# Shaping a nanobody against chorismate mutase

The target is chorismate mutase from Actinomycetes.

Target sequence: MTKDHANGDPAPGTGTGAPRDGSGELRIRVPDASRITDLTAARAAIDAIDAALADLLARRTEVAGVVQRLKPVGGFAGRNPERERQIVAAMAERAPALGPDRLARIMNAVIEAGLEVAEETSRG

Starting nanobody: QVQLVESGGGLVQAGDSLRLSCAASGRSVSELFMAWFRQAPGKEREFVAAITATGRMTYYADSVRGRFTISKDNAKNTVNLRMNSLKSEDTAIYYCAAARLWFRLFDDERSGISYWGQGTQVTVSS

Predicted complex (target, then binder):
């Protein structure tokens, strides 16, 4: 009888399944690479980073959906090449080891995925 | 290393339909973002339509939305533009373009991985 005793019940009426995160804001904590000394710890650090990355991608997809709802139509139907160049340039300043060419490939996929999700959601 | 060849242009009357085709060689169209651009005499080249590498998203200039449809045929390694309800202002040379990344479609050819065909003429008489 460990634990969990006598109460295991969650609050009544909460079987709808949607997660609740009260704040709406994400805060991400990432492991310090300089303190990793063995493969098991390195793998655990990568797993934590990948979990944070998934959370950021999910939020980015949600925000991309808001952007699509706020702009009705553009000349390129909502995919502005100049904005994508600006995104890549800004990210390359923050991650110089990846550099603009690798970041361009990564962000092309991220942007396209977000637009695909927004399109699927708008089709009811 | 990617070659693009357009076909299907010609002379038609206003209100007619026409289908352009762009055959790609050197790489599968499933790996390429592809687009049609057009250039009328005395004007700058303008974007017409684009389709993503996966084929799942399409984009159109406002002047052609609802009249033109871009599509891919992976088996024939082509991208196509069906043009309905043609108007005299659609008269132009139509160019097929390809790139491995979306924004490279809009770079000049010095980007090194955007590829262009030689163009096919479409003339719409009234």
């Amino acid at each position: 009888m460990t634990k969990d005793h006598a109460n295991g019940d969650p609050a009544p009426g909460t079987g709808t399944g949607a997660p609740r995160d009260g704040s709406g804001e994400l805060r991400i904590r990432v492991p310090d690479a300089s303190r990793i000394t063995d493969l098991t710890a390195a793998r655990a650090a990568i797993d934590a980073i990948d979990a944070a990355l998934a959370d950021l991608l999910a939020r980015r997809t949600e925000v991309a959906g808001v952007v699509q709802r706020l702009k009705p139509v553009g000349g390129f139907a909502g995919r502005n090449p100049e904005r994508e160049r600006q995104i890549v340039a800004a990210m390359a300043e923050r991650a110089p080891a990846l550099g603009p060419d690798r970041l361009a490939r990564i962000m092309n996929a991220v942007i396209e995925a977000g637009l695909e999700v927004a399109e699927e959601t708008s089709r009811g | 290393q990617v070659q693009l060849v357009e076909s299907g242009g010609g002379l038609v009357q206003a209100g007619d339909s026409l289908r352009l085709s762009c055959a790609a060689s050197g790489r599968s169209v499933s790996e390429l973002f592809m687009a049609w651009f057009r250039q009328a005499p005395g004007k700058e080249r303008e974007f017409v339509a684009a389709i993503t590498a996966t084929g799942r998203m399409t984009y159109y200039a406002d002047s052609v939305r609802g009249r033109f449809t871009i599509s891919k045929d992976n088996a024939k390694n082509t991208v196509n533009l069906r043009m309905n309800s043609l108007k005299s202002e659609d008269t132009a040379i139509y160019y097929c373009a390809a790139a491995r990344l979306w924004f490279r479609l809009f770079d000049d050819e010095r980007s090194g991985i955007s590829y262009w065909g030689q163009g096919t003429q479409v003339t719409v008489s009234s």

Every structure and outcome here is a computed prediction, and none comes from a measurement.

## The CDR3 loop and its partners

What does A53G+L101M do to the starting nanobody, numbered sequentially along its chain?

The predicted effect is negative, so the start remains the working design. Its Leu101, in CDR3, rests against target Ala104, Arg105 and Asn108, while Ala53, in CDR2, only grazes target Glu112. Both mutations add flexibility, which may loosen the fit, but the variant has no reliable pose to confirm this.

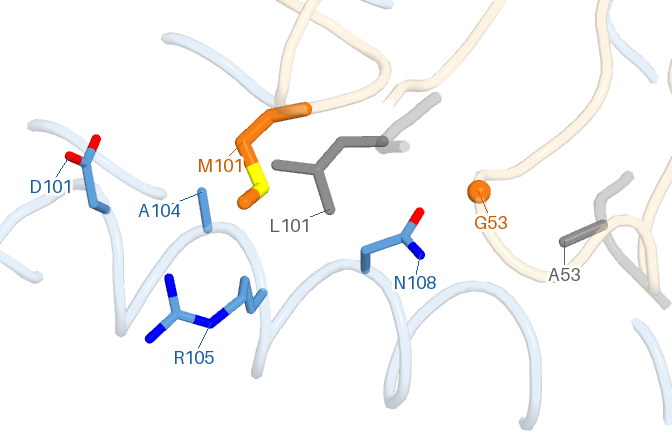
L101M and A53G near target Asp101, Ala104, Arg105 and Asn108, with old side chains gray, new ones orange and target residues blue. Here and below, any dashes link polar atoms that lie close in one sampled model; the text follows the consensus of the predictions, so the two can differ.

How does T52S+L101Y fare?

It scores below the working design. Thr52, in CDR2, hydrogen-bonds to target Glu112 and lies against it; serine keeps the hydroxyl but lacks the methyl group. Tyrosine may be too bulky for the place Leu101 takes on the target helix, though the variant's placement is uncertain.

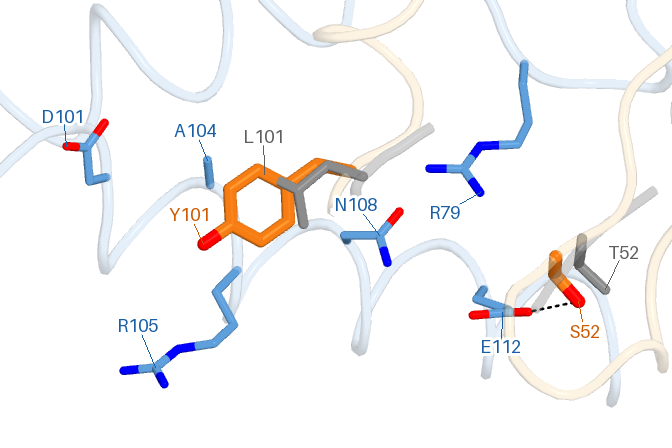
L101Y and T52S, with target Ala104, Arg105, Asn108 and Glu112.

What about L101H+F106W, both in CDR3?

This variant is far inferior by the score. Binder Phe106 normally meets target Phe76 and Pro81, whose rings suit a nonpolar aromatic partner. Tryptophan enlarges that side chain while histidine makes position 101 more polar. Either could spoil the fit, and no dependable complex emerges.

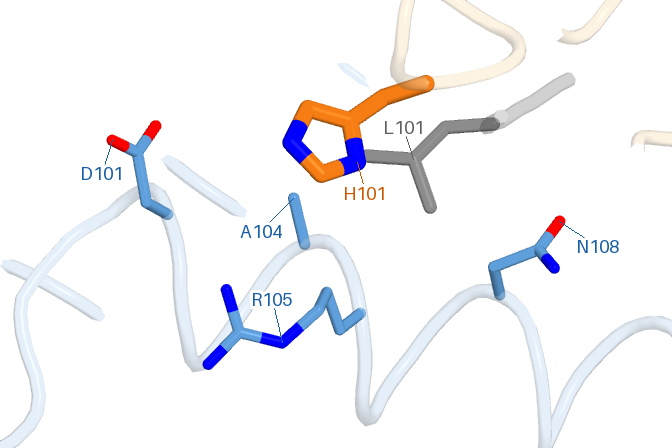
L101H beside target Asp101, Ala104, Arg105 and Asn108.

Where does R56N+F106Y land?

It lands far below the working design. Arg56, in CDR2, forms salt bridges with target Glu116 and Glu120, which a short, neutral asparagine cannot reproduce. Tyrosine adds a hydroxyl to the nonpolar contact at position 106. Both are plausible costs, but the new contacts are unresolved.

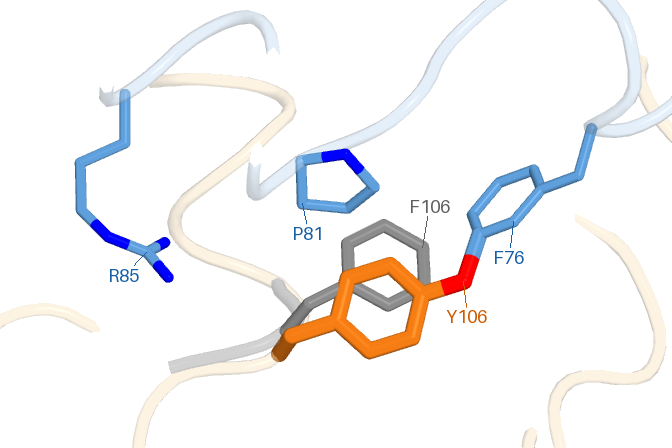
F106Y with target Phe76, Pro81 and Arg85.

What follows from L101P+F103Y?

The predicted effect is strongly negative. Phe103, in CDR3, sits among target Pro81, Glu84, Arg85 and Ala104, and its backbone hydrogen-bonds to Arg85. Proline at 101 removes the leucine side chain and may bend this stretch of loop. Without a trustworthy pose, the role of the new tyrosine is unclear.

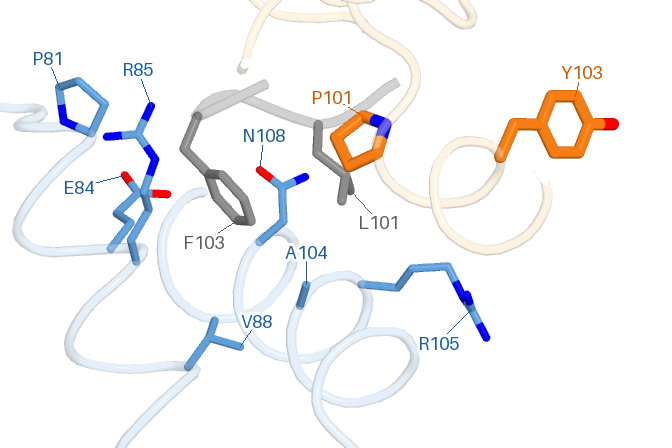
F103Y and L101P laid onto the earlier pose, with target Pro81, Glu84, Arg85, Ala104 and Asn108.

How does Y59W+F106G compare?

It scores far below the working design and has no settled position on the target. Tyr59, in CDR2, leans on target Arg79, and tryptophan would need more room there. Glycine leaves position 106 with no side chain for target Phe76 and Pro81, probably a serious loss.

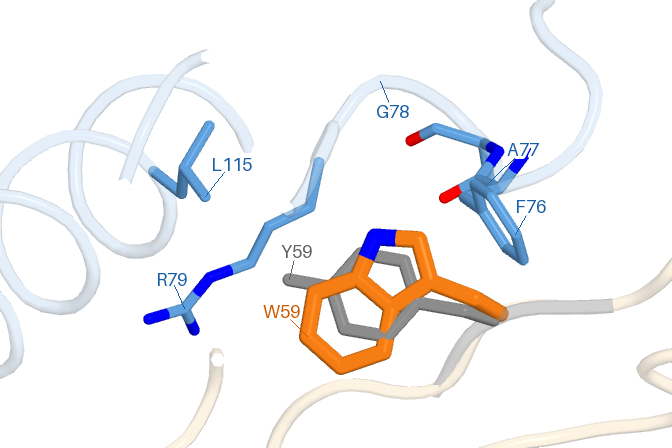
Y59W overlaid on the earlier pose, near target Phe76, Arg79 and Leu115.

What happens with W102R+F106A?

The variant is much inferior by the score. Trp102, in CDR3, lies against target Arg79 and Glu84, hydrogen-bonds to the Arg79 backbone and uses its own backbone to bond to target Asn108. Arginine would bring a positive charge near Arg79, and alanine strips the ring from position 106. Repulsion and lost packing are only inferences, since the pose is doubtful.

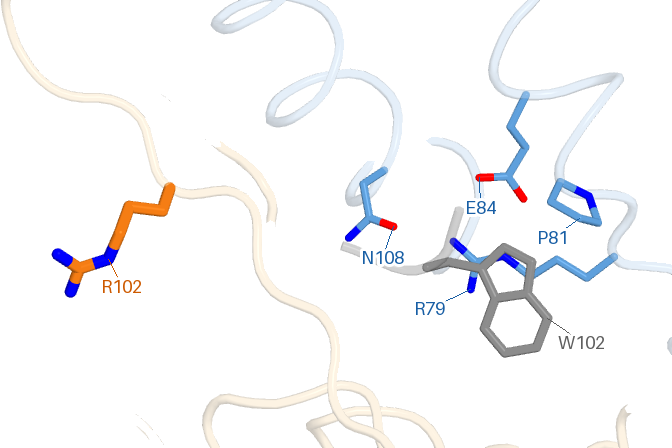
W102R placed on the earlier pose, with target Arg79, Pro81, Glu84 and Asn108.

## CDR1 and the target helix

What is the effect of F33N+L101N?

The predicted effect is negative. Phe33, in CDR1, covers target Asn108 and Glu112, along the helix that binder Leu101 also touches. Two small amides offer less nonpolar surface to this stretch, a possible explanation in the absence of a reliable complex.

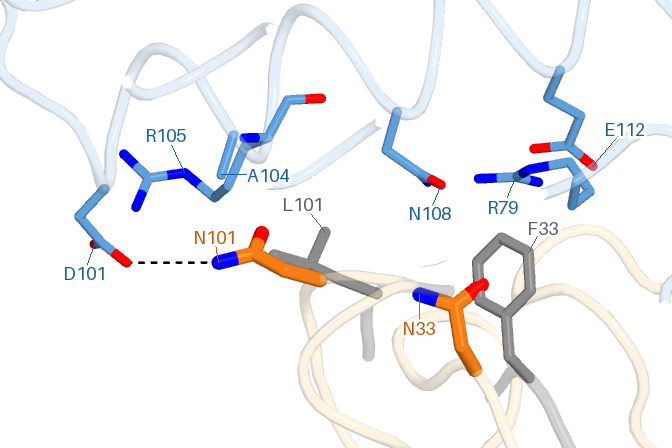
L101N and F33N, with target Ala104, Arg105, Asn108 and Glu112.

And F33W+L101M, at the same two positions?

This also scores below the working design, with no clear pose. Both side chains stay hydrophobic, so shape may matter as well as greasiness. L101M has now appeared in two inferior variants, though never alone.

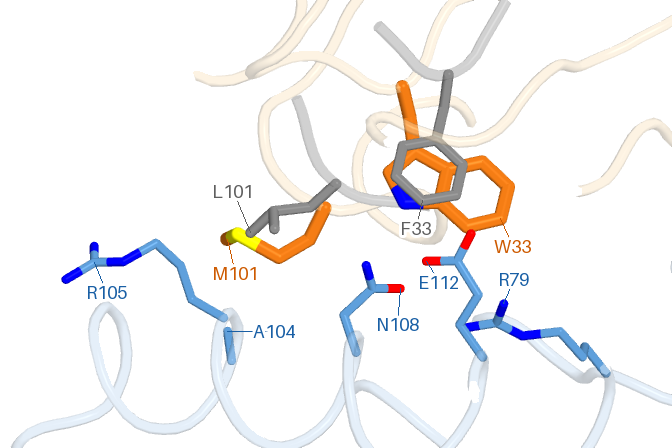
L101M and F33W near target Arg79, Ala104, Asn108 and Glu112.

What comes of F33Y+F103W?

It scores about level with the working design and is not kept. Tyr33 hydrogen-bonds to target Asn108 and Glu112. Trp103 retains the phenylalanine's contacts and reaches target Val88 and Asn108, while binder Trp102 picks up target Phe76. Binder Thr52, however, loses its hydrogen bond to Glu112. A wider set of contacts does not by itself raise the score.

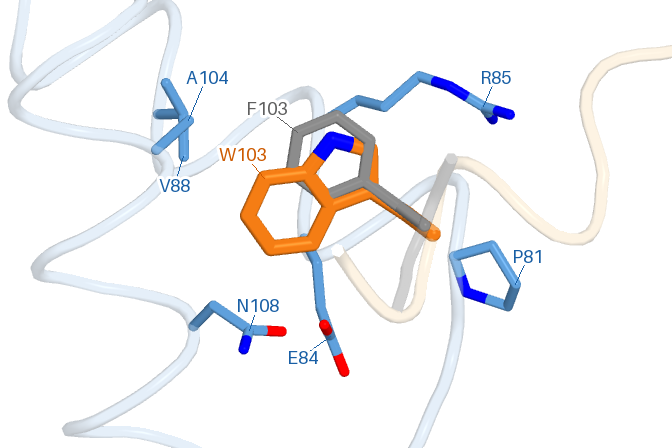
F103W among target Pro81, Glu84, Arg85, Val88, Ala104 and Asn108.

How does F33Y+A53P turn out?

It scores above the start and becomes the working design. Tyr33 keeps the ring against target Asn108 and Glu112 and hydrogen-bonds to both, as suits a hydroxyl beside an amide and a carboxylate. Pro53, like alanine, only brushes Glu112. Binder Thr52 again loses its hydrogen bond, and binder Arg56 no longer rests on target Glu116. Proline may help by stiffening CDR2, but neither mutation is tested alone.

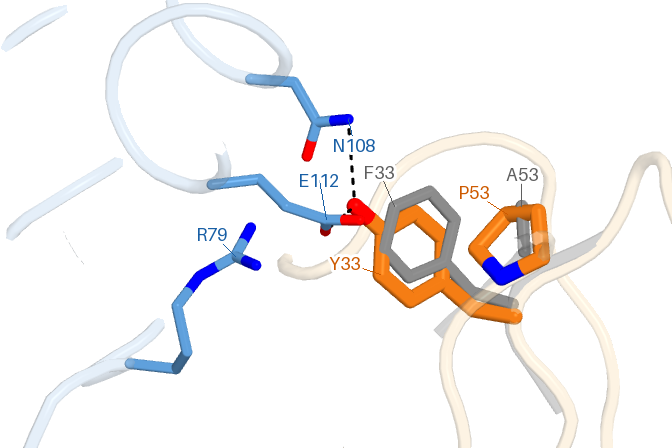
F33Y and A53P with target Arg79, Asn108 and Glu112.

## CDR2 and the target's glutamates

What does R56E+F103Y do?

Its predicted effect is negative relative to the new working design. The salt bridge from binder Arg56 to target Glu116 gives way to two neighbouring negative charges, which should repel. Tyr103 still touches target Pro81, Arg85 and Ala104 but loses Glu84, and the backbones of binder residues 103 and 106 both lose their hydrogen bonds to Arg85. Either site could account for the decline.

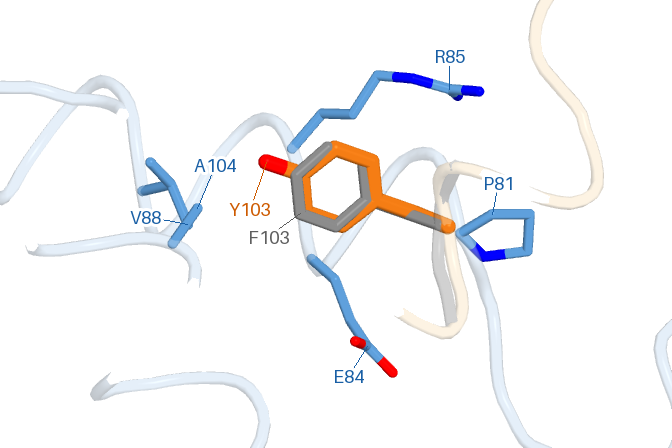
F103Y beside target Pro81, Glu84, Arg85, Val88 and Ala104.

Where does T52S+T54N stand?

It is superior by the score, and both mutations join the working design. Binder Thr54 hardly reaches target Glu116, whereas Asn54 hydrogen-bonds to it, plausibly because its amide extends farther. Ser52 gives up most of threonine's contact with target Glu112. Elsewhere, binder Met57 settles against Glu112, Arg56 regains its packing against Glu116, and Tyr33 adds a hydrogen bond to target Arg79. The gain may come from this shared readjustment.

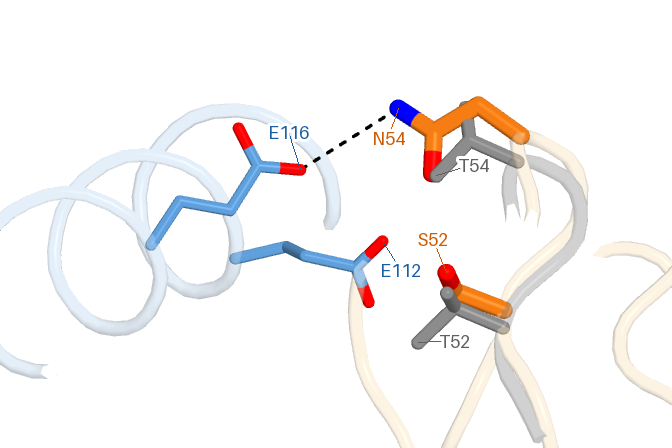
T54N and T52S with target Glu112 and Glu116.

What is the result of S52Q+D107G?

The variant scores far below the working design. Gln52 lies against target Glu112 and hydrogen-bonds to it, but binder Tyr33 and Met57 lose their packing there, and Tyr59 loses a hydrogen bond to target Arg79. The longer side chain may crowd its neighbours. In CDR3, glycine also removes the salt bridge from Asp107 to target Arg85, leaving only a faint contact.

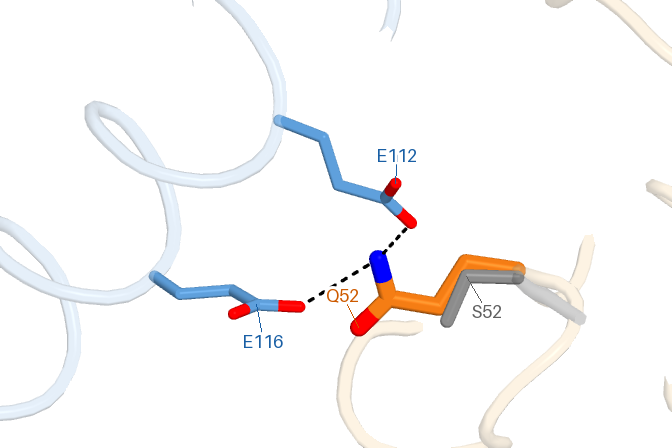
S52Q near target Glu112 and Glu116.

## CDR3 and the surface around target Arg85

How does L101K+F106W perform?

The predicted effect is strongly negative, and the variant cannot be placed with confidence. Lysine would put a positive charge where leucine touches target Arg105, and tryptophan may fit poorly against target Phe76 and Pro81. Both variants carrying F106W fall steeply, but both also replace Leu101, so the cause stays open.

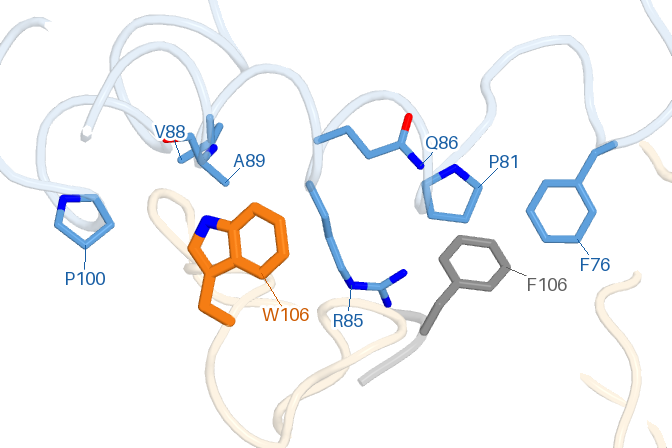
F106W superimposed on the earlier pose, with target Phe76, Pro81, Arg85 and Val88.

What about F106Y+D107P?

By the score, it is inferior to the working design. Tyr106 keeps contact with target Pro81 but loses Phe76. Pro107 has no lasting contact with the target, so the salt bridge to Arg85 disappears, and binder Arg56 also stops resting on target Glu116. These losses probably contribute together.

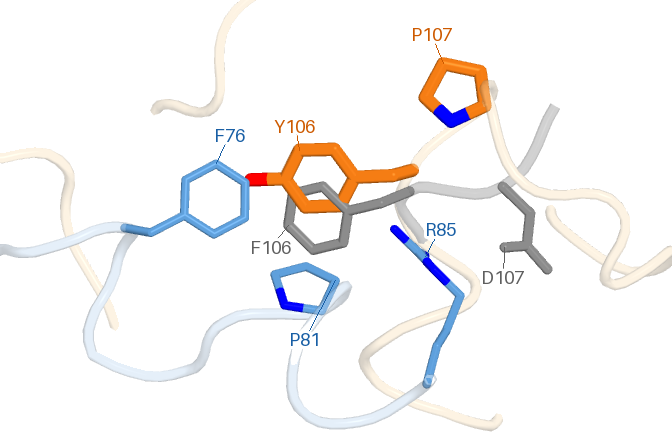
F106Y and D107P beside target Phe76, Pro81 and Arg85.

What does G55S+F103L bring?

The predicted effect is positive, and the variant becomes the working design. Position 55, in CDR2, has no consistent target contact as either glycine or serine. Leu103 rests only on target Arg85, giving up phenylalanine's contacts with Pro81 and Ala104 and its backbone hydrogen bond to Arg85. Binder Arg56 recovers a salt bridge to target Glu116 seen in earlier designs. The contacts at the mutated positions do not explain the gain.

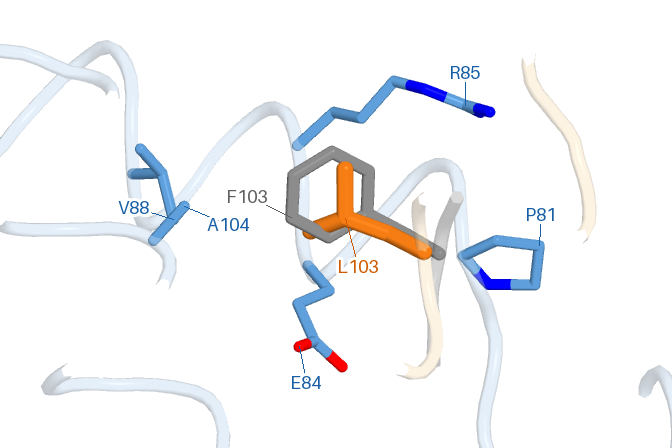
F103L with target Pro81, Glu84, Arg85, Val88 and Ala104.

## The whole interface

The best design carries F33Y+T52S+A53P+T54N+G55S+F103L. It scores far above the start, and its interface is predicted with confidence.

Final sequence: QVQLVESGGGLVQAGDSLRLSCAASGRSVSELYMAWFRQAPGKEREFVAAISPNSRMTYYADSVRGRFTISKDNAKNTVNLRMNSLKSEDTAIYYCAAARLWLRLFDDERSGISYWGQGTQVTVSS

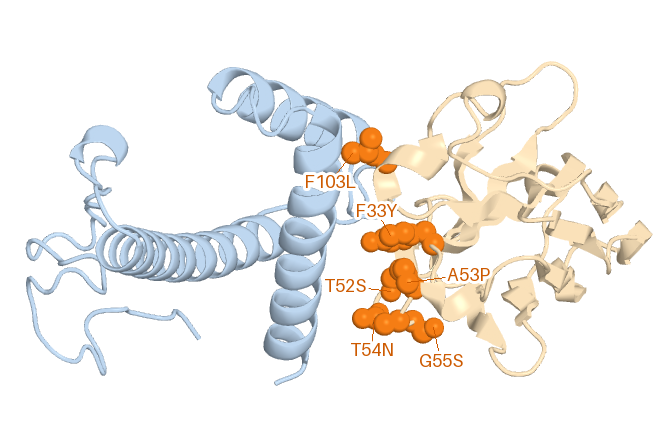
The final complex, with the target pale blue, the binder pale orange and the side chains that differ from the start as orange spheres.

What does this target want from a binder?

Near target Glu112 and Glu116, the predictions favor hydrogen-bond donors and a positive charge. Binder Tyr33 bonds to target Arg79, Asn108 and Glu112, and Tyr59 to Arg79 and Glu112. Binder Asn54 and Arg56 engage Glu116, while Met57 lies across target Glu112, Leu115 and Glu116. Binder Ser52, Pro53 and Ser55 accompany the gains with little direct contact.

In CDR3, they favor Leu101 against the target helix, Trp102 at target Arg79, and Phe106 on target Phe76 and Pro81, with framework Phe47 also meeting Phe76. Binder Arg104 pairs with target Asp101. Position 103 appears more tolerant, accepting leucine, phenylalanine or tryptophan, although both tyrosine variants score lower.

The predictions disfavor variants that replace binder Leu101, Trp102, Phe106 or Asp107, remove the positive charge at 56, or put glutamine at 52, asparagine or tryptophan at 33, or tryptophan at 59. Because the mutations all come in pairs, each preference is an inference, best supported at Leu101 and Phe106, where varied replacements consistently accompany a decline.